An antibody Fv against UPF0250 protein KDF62_15065

The most distinctive residue of the site was the leucine that ends the target chain, set on a strand against the antibody's light chain. The target was UPF0250 protein KDF62_15065 from Pseudomonadota. All structures and effects on binding here are computed estimates, presumably reasonable, and none was measured.

Target sequence: MHEESIIEYPCDFPIKIMGKAEQDFARVALGIVKHHAPDFDEATMEIRASKGGNYLSITCTIRATSRRQLDQLYCALTEHPMVSVVL

Starting design: VH: QVQLVQSGAEVKKPGSSVKVSCKASGGTFSRSIISWVRQAPGQGLEYLGYIKVKPGYANYNEKFKGRVTITADKSTSTAYMELSSLRSEDTAVYYCARPEGYYFYGAWSIGVWGQGTMVTVSS VL: DVVMTQSPLSLPVTLGQPASISCRSSQSVDFEGFADFLNWFQQRPGQSPRRLIYKASTRSSGVPDRFSGSGSGTDFTLKISRVEAEDVGVYYCMQDLFEPSTFGQGTKLEIK

HC and LC mark residues of the binder's heavy and light chains, numbered sequentially along each chain shown. At the start, the HC loops lay along the target helix spanning R67 to E79 and the loop after it. The LC loops covered the target strands bearing K16, M18, Y55, V85 and the terminal L87. Each step was made from, and compared with, the working design, the best variant up to that point.

Step 1. HC K52→L + LC F34→Y was predicted to bind far more weakly and was dropped. HC K52, in CDR-H2, had hydrogen-bonded to the backbone of target T78, H80 and V83, while LC F34, in CDR-L1, had rested against target K16 and L87. The variant could not be placed reliably. Leucine cannot donate lysine's hydrogen bonds at the helix end, a plausible cost, though the tyrosine may have contributed.

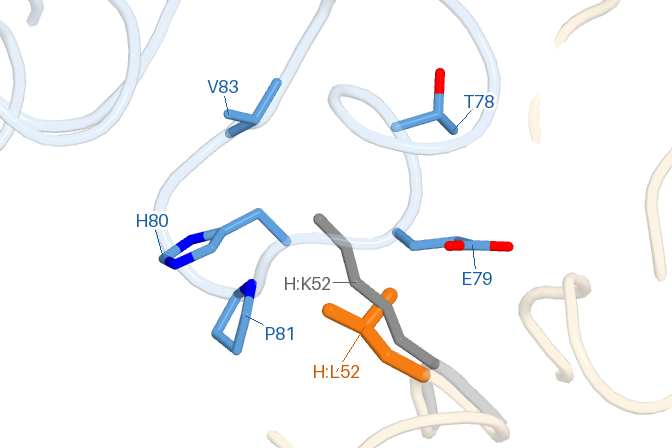
HC K52→L laid onto the earlier pose near target T78, E79, H80, P81 and V83, with the old side chain gray, the new one orange and target residues blue. The close-ups each come from a single predicted structure, whose polar contacts are dashed; a bond that most other predictions lack is treated as absent in the text.

Step 2. LC F34→L + LC L97→T was expected to be a much weaker binder and was set aside. LC F34 had covered target K16 and L87, and LC L97, in CDR-L3, had met target M18. No dependable complex emerged. Both replacements shrank the nonpolar surface facing the strands, which may explain the loss.

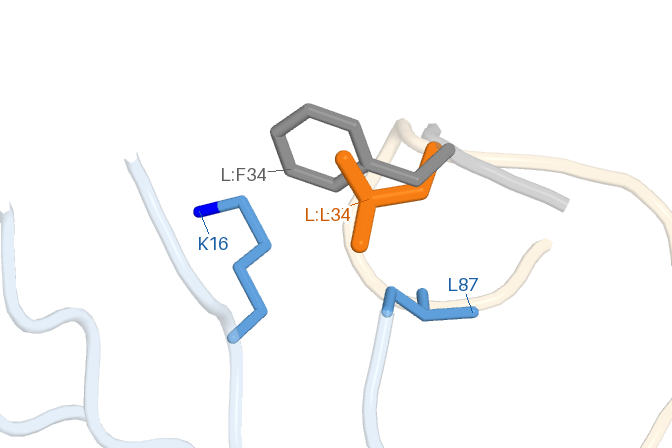
LC F34→L beside target K16 and L87.

Step 3. HC F104→I + HC G106→L reduced predicted binding, so neither was kept. In CDR-H3, the ring of HC F104 had lain against target R67, L70 and Y74, whereas HC G106 had no lasting partner. The new binding geometry was uncertain. Isoleucine may have fitted the helix less well than a flat ring, or leucine may have crowded the loop.

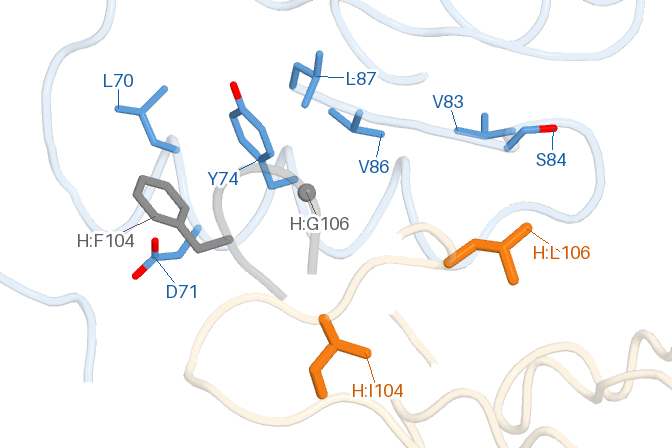
HC F104→I + HC G106→L laid onto the earlier pose, with target L70, D71, Y74, V83, S84, V86 and L87.

Step 4. For HC P55→D + LC F34→W, the predicted effect was strongly negative, and the pair was discarded. HC P55, in CDR-H2, had grazed target E79 and P81, and LC F34 had contacted target K16 and L87. The variant had no trustworthy placement. Aspartate might have been repelled by target E79, and tryptophan might have been too bulky, but their effects could not be separated.

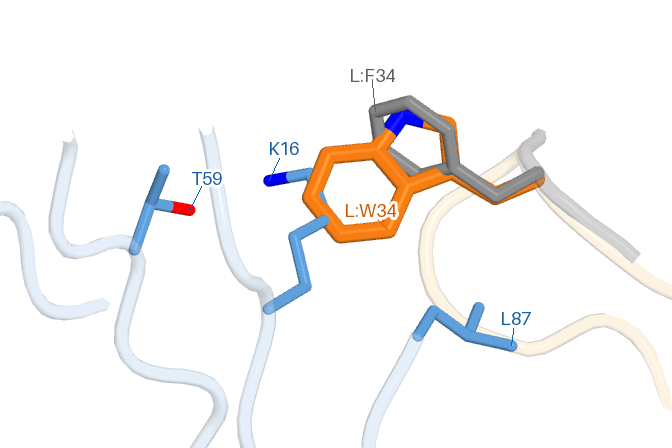
LC F34→W laid onto the earlier pose near target K16, T59 and L87.

Step 5. HC G101→R left predicted binding essentially unchanged and was not adopted. This CDR-H3 glycine had made no consistent contact, and arginine only brushed target residue H2. Nearby, HC Y105 took over the contact with target Y74 from HC F104, and HC Y103 lost target T78. The loop seemed to trade contacts without net benefit.

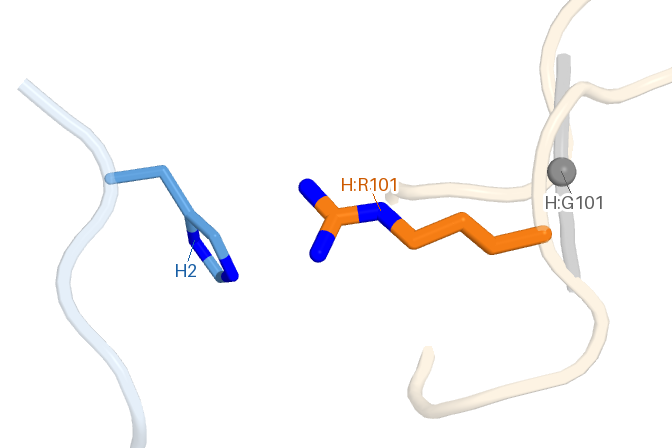
HC G101→R with target residue H2.

Step 6. HC G106→I was expected to reduce affinity, and glycine stayed. The position had no steady target contact to lose, and the variant's orientation was unresolved, so contacts did not explain the result. Taken with the leucine in step 3, it suggested that CDR-H3 needed either the small size or the backbone freedom of glycine here.

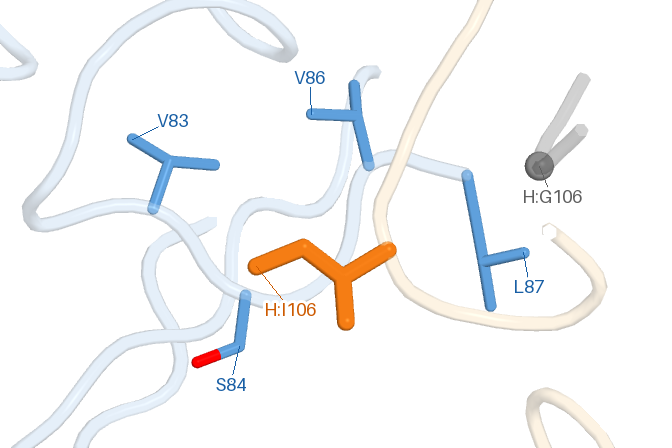
HC G106→I laid onto the earlier pose near target V83, S84, V86 and L87.

Step 7. With HC P55→M + LC A35→Y, predicted binding was greatly reduced, and the working design stood. HC P55 had only skimmed target E79 and P81, as LC A35, in CDR-L1, had skimmed target L87. New contacts could not be assigned with confidence. Either larger side chain might have lacked room, and removing proline might also have loosened CDR-H2.

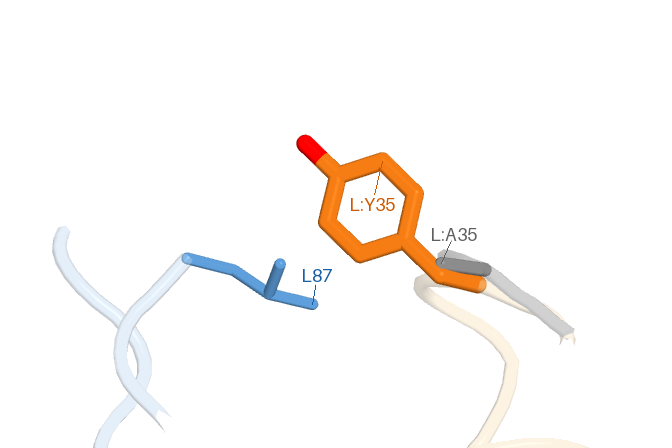
LC A35→Y laid onto the earlier pose beside target L87.

Step 8. HC Y103→G was predicted to bind more tightly and became the working design. The CDR-H3 tyrosine had leaned on target T78, whereas glycine made only glancing contact with target D71, Y74 and C75. The backbone of neighboring HC F104 gained a hydrogen bond to target D71, although HC K54 lost its salt bridge to target E79. Removing the ring probably let the loop's main chain settle against the helix.

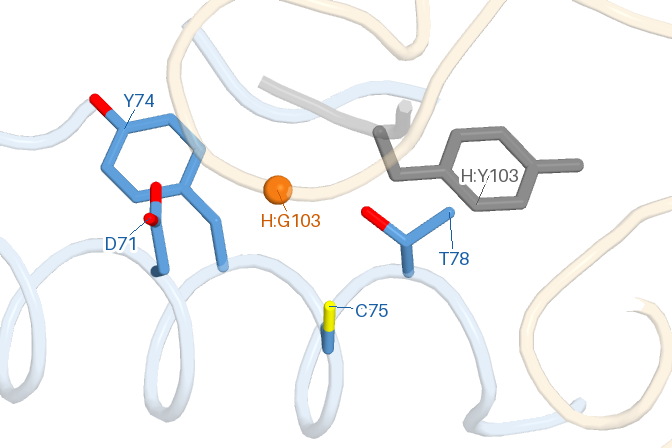
HC Y103→G with target D71, Y74, C75 and T78.

Step 9. HC G101→R + HC Y102→L was expected to enhance affinity, and both were carried forward. The local contacts did not explain why: arginine brought a positive charge close to target R67, and leucine touched target C75 less than tyrosine had. Elsewhere, HC K54 recovered its salt bridge to target E79, HC P55 closed onto target P81, and HC F104 gained packing against target L70. A reshaped CDR-H3 may have seated the whole chain better. Arginine alone had been neutral in step 5, but with HC Y103 still present, so neither replacement could take sole credit.

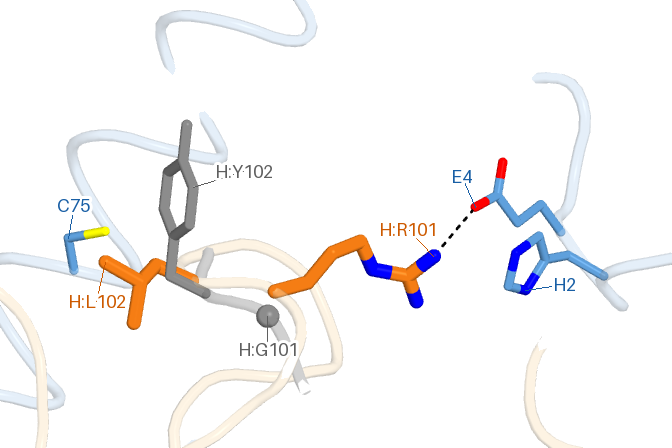
HC G101→R + HC Y102→L with target H2, E4 and C75.

Step 10. LC L97→W was predicted to bind about as tightly as the working design, so leucine remained. Tryptophan preserved the contact with target M18 and also reached target Y55 and V85. However, LC F31 left target K16, V85 and L87 and met target S50, while LC E32 came against target R48. The larger ring apparently won its surface at a neighbor's expense.

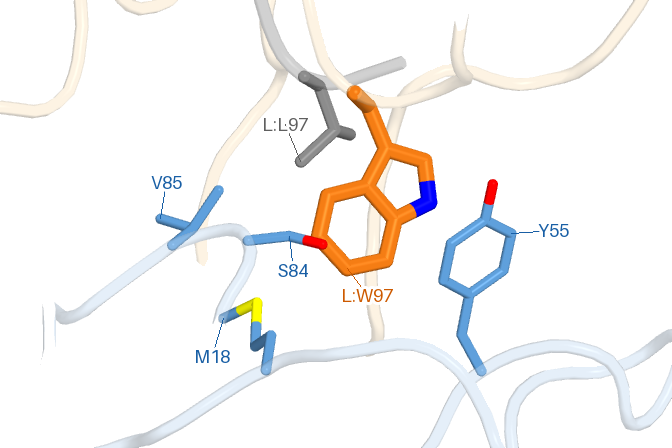
LC L97→W among target M18, Y55, S84 and V85.

Step 11. The predicted effect of HC R31→S was negative, and arginine was retained. From CDR-H1, it had hydrogen-bonded to target Q72, lain across target C75 and formed a salt bridge with target E79. Serine kept only a faint touch on that glutamate. A short, neutral side chain presumably could neither span these helical turns nor complement their charge.

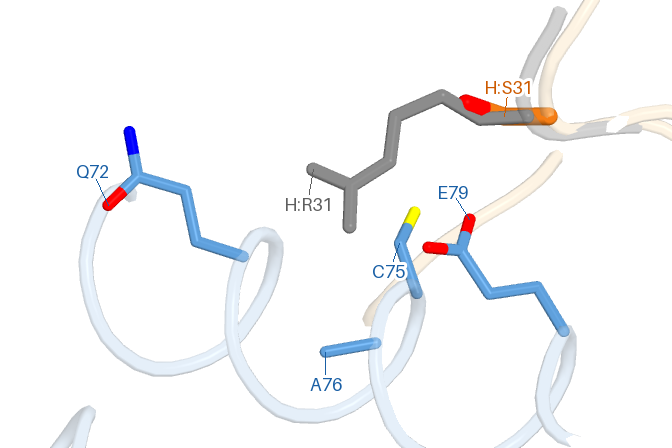
HC R31→S with target Q72, C75, A76 and E79.

Step 12. LC F34→E improved predicted binding and entered the working design. By this stage the phenylalanine had been packing against target K16 alone. Glutamate lay against both target K16 and L87 and added a salt bridge to the lysine, while HC Y105 gained contact with target E4. Glutamate likely suited the spot because its methylene groups supplied packing while its carboxylate paired with a charge that the ring could not balance.

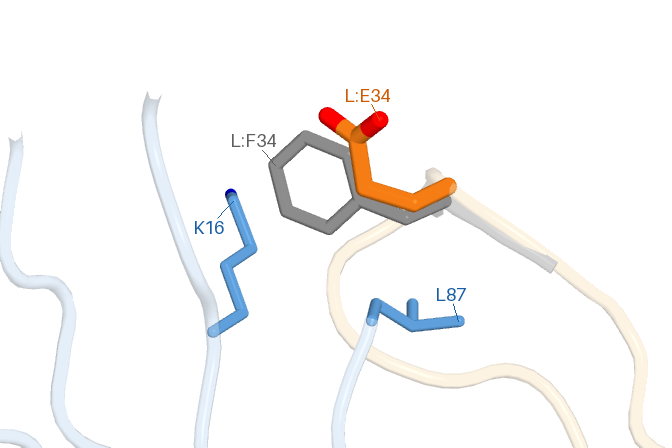
LC F34→E beside target K16 and L87.

Step 13. HC P99→G + HC Y105→S was expected to be a weaker binder and was not kept. HC position 99, at the base of CDR-H3, had no regular target contact before or after. HC Y105 had rested on target E3, E4 and R67, whereas serine met target L87 in a shifted pose. HC R101 gained a salt bridge to target D71 and HC F104 reached target E4, but HC F104 lost its packing and backbone hydrogen bond with target D71, and HC R31 its bond to target Q72. Loss of the aromatic ring, of proline's rigidity, or of both may have unseated the loop.

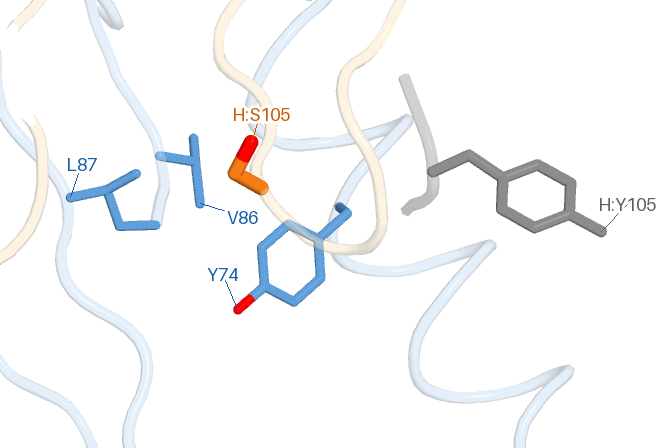
HC Y105→S near target Y74, V86 and L87, with the old binder laid onto the new pose.

Step 14. After HC Y105→W, predicted binding was about the same, and tyrosine stayed. Tryptophan held the contacts with target E3, E4 and R67 and extended to target I7, while LC E32 lost its salt bridge to target K16. Either aromatic side chain appeared able to cover this patch near the target's N-terminus.

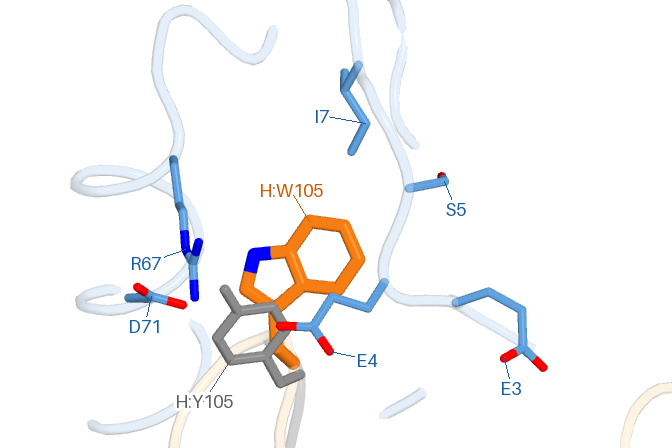
HC Y105→W with target E3, E4, S5, I7, R67 and D71.

Step 15. HC K52→T + LC F31→R was expected to reduce affinity sharply and was rejected. HC K52 had bonded to the target backbone at the helix end, and LC F31, in CDR-L1, had nestled among target K16, M18, V85 and L87. No convincing arrangement of the complex resulted. Threonine was probably too short to stand in for lysine, and arginine would have put a charge on a largely nonpolar patch beside a target lysine. Either could have caused the loss.

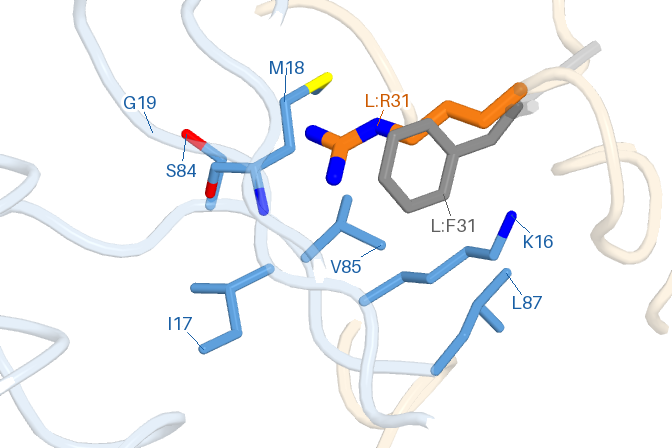
LC F31→R laid onto the earlier pose, with target residues including K16, M18, V85 and L87.

Step 16. HC F104→R + LC E32→D was predicted to bind more weakly and was dropped. HC F104 had packed among target I7, F13, L70, D71 and Y74. Arginine instead formed a salt bridge with target D71 and lay against the like-charged target R67. In CDR-L1, the shorter aspartate kept glutamate's links to target K16 and S57 but lost the salt bridge to target R48. The pose shifted: HC Y105 left target E4 for F13, L70 and D71, HC R31 lost target Q72, and HC P55 lost target P81. Poorer nonpolar packing and the acid's shorter reach were both plausible causes.

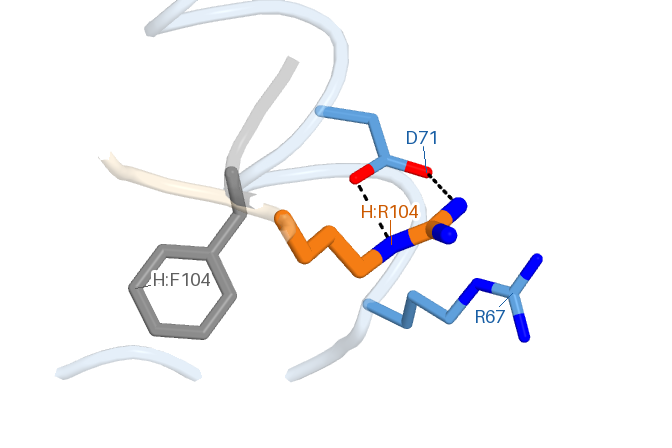
HC F104→R near target R67 and D71, with the old binder laid onto the new pose.

The best design overall was the one from step 12, carrying HC G101→R + HC Y102→L + HC Y103→G + LC F34→E. It was expected to be a far stronger binder than the start, and its interface was modelled with moderate confidence.

Final design: VH: QVQLVQSGAEVKKPGSSVKVSCKASGGTFSRSIISWVRQAPGQGLEYLGYIKVKPGYANYNEKFKGRVTITADKSTSTAYMELSSLRSEDTAVYYCARPERLGFYGAWSIGVWGQGTMVTVSS VL: DVVMTQSPLSLPVTLGQPASISCRSSQSVDFEGEADFLNWFQQRPGQSPRRLIYKASTRSSGVPDRFSGSGSGTDFTLKISRVEAEDVGVYYCMQDLFEPSTFGQGTKLEIK

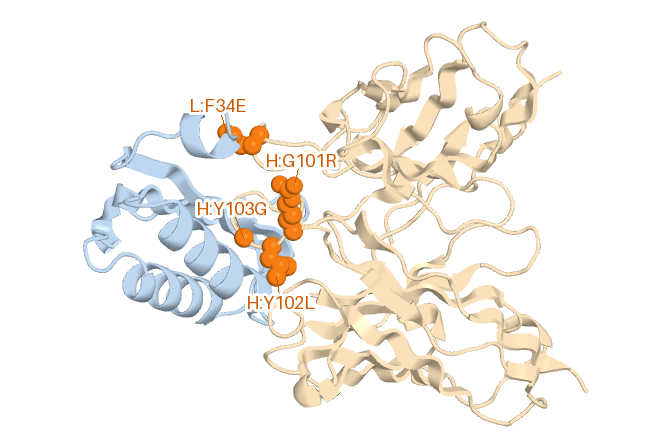
The whole final complex, with the target pale blue, the binder pale orange and side chains that differ from the start as orange spheres.

Along the target helix, the predictions favored long, positively charged side chains around target E79: arginine at HC 31 and lysine at HC 54 for salt bridges, and lysine at HC 52 for the backbone at the helix end. Of these, only HC R31 was tested alone. In CDR-H3 they favored phenylalanine at HC 104 against target I7, F13, L70 and Y74, tyrosine or tryptophan at HC 105, and flanking glycines at HC 103 and 106. HC R101 and L102 were supported as a pair.

On the target strands, the predictions favored nonpolar side chains at LC 31, 37 and 97 over the patch of target M18, V85 and L87. Glutamates at LC 32, 34 and 99 met the surrounding positive charges of target K16, R48 and K20, with the most direct support for LC E34.

The clearest things to avoid for predicted affinity were bulk at HC 106 and a short, neutral residue at HC 31. Paired replacements also cautioned against removing HC K52, putting arginine at HC 104 or LC 31, and replacing HC P55. Tryptophan at LC 97 or HC 105 reached more of the target but brought no predicted gain.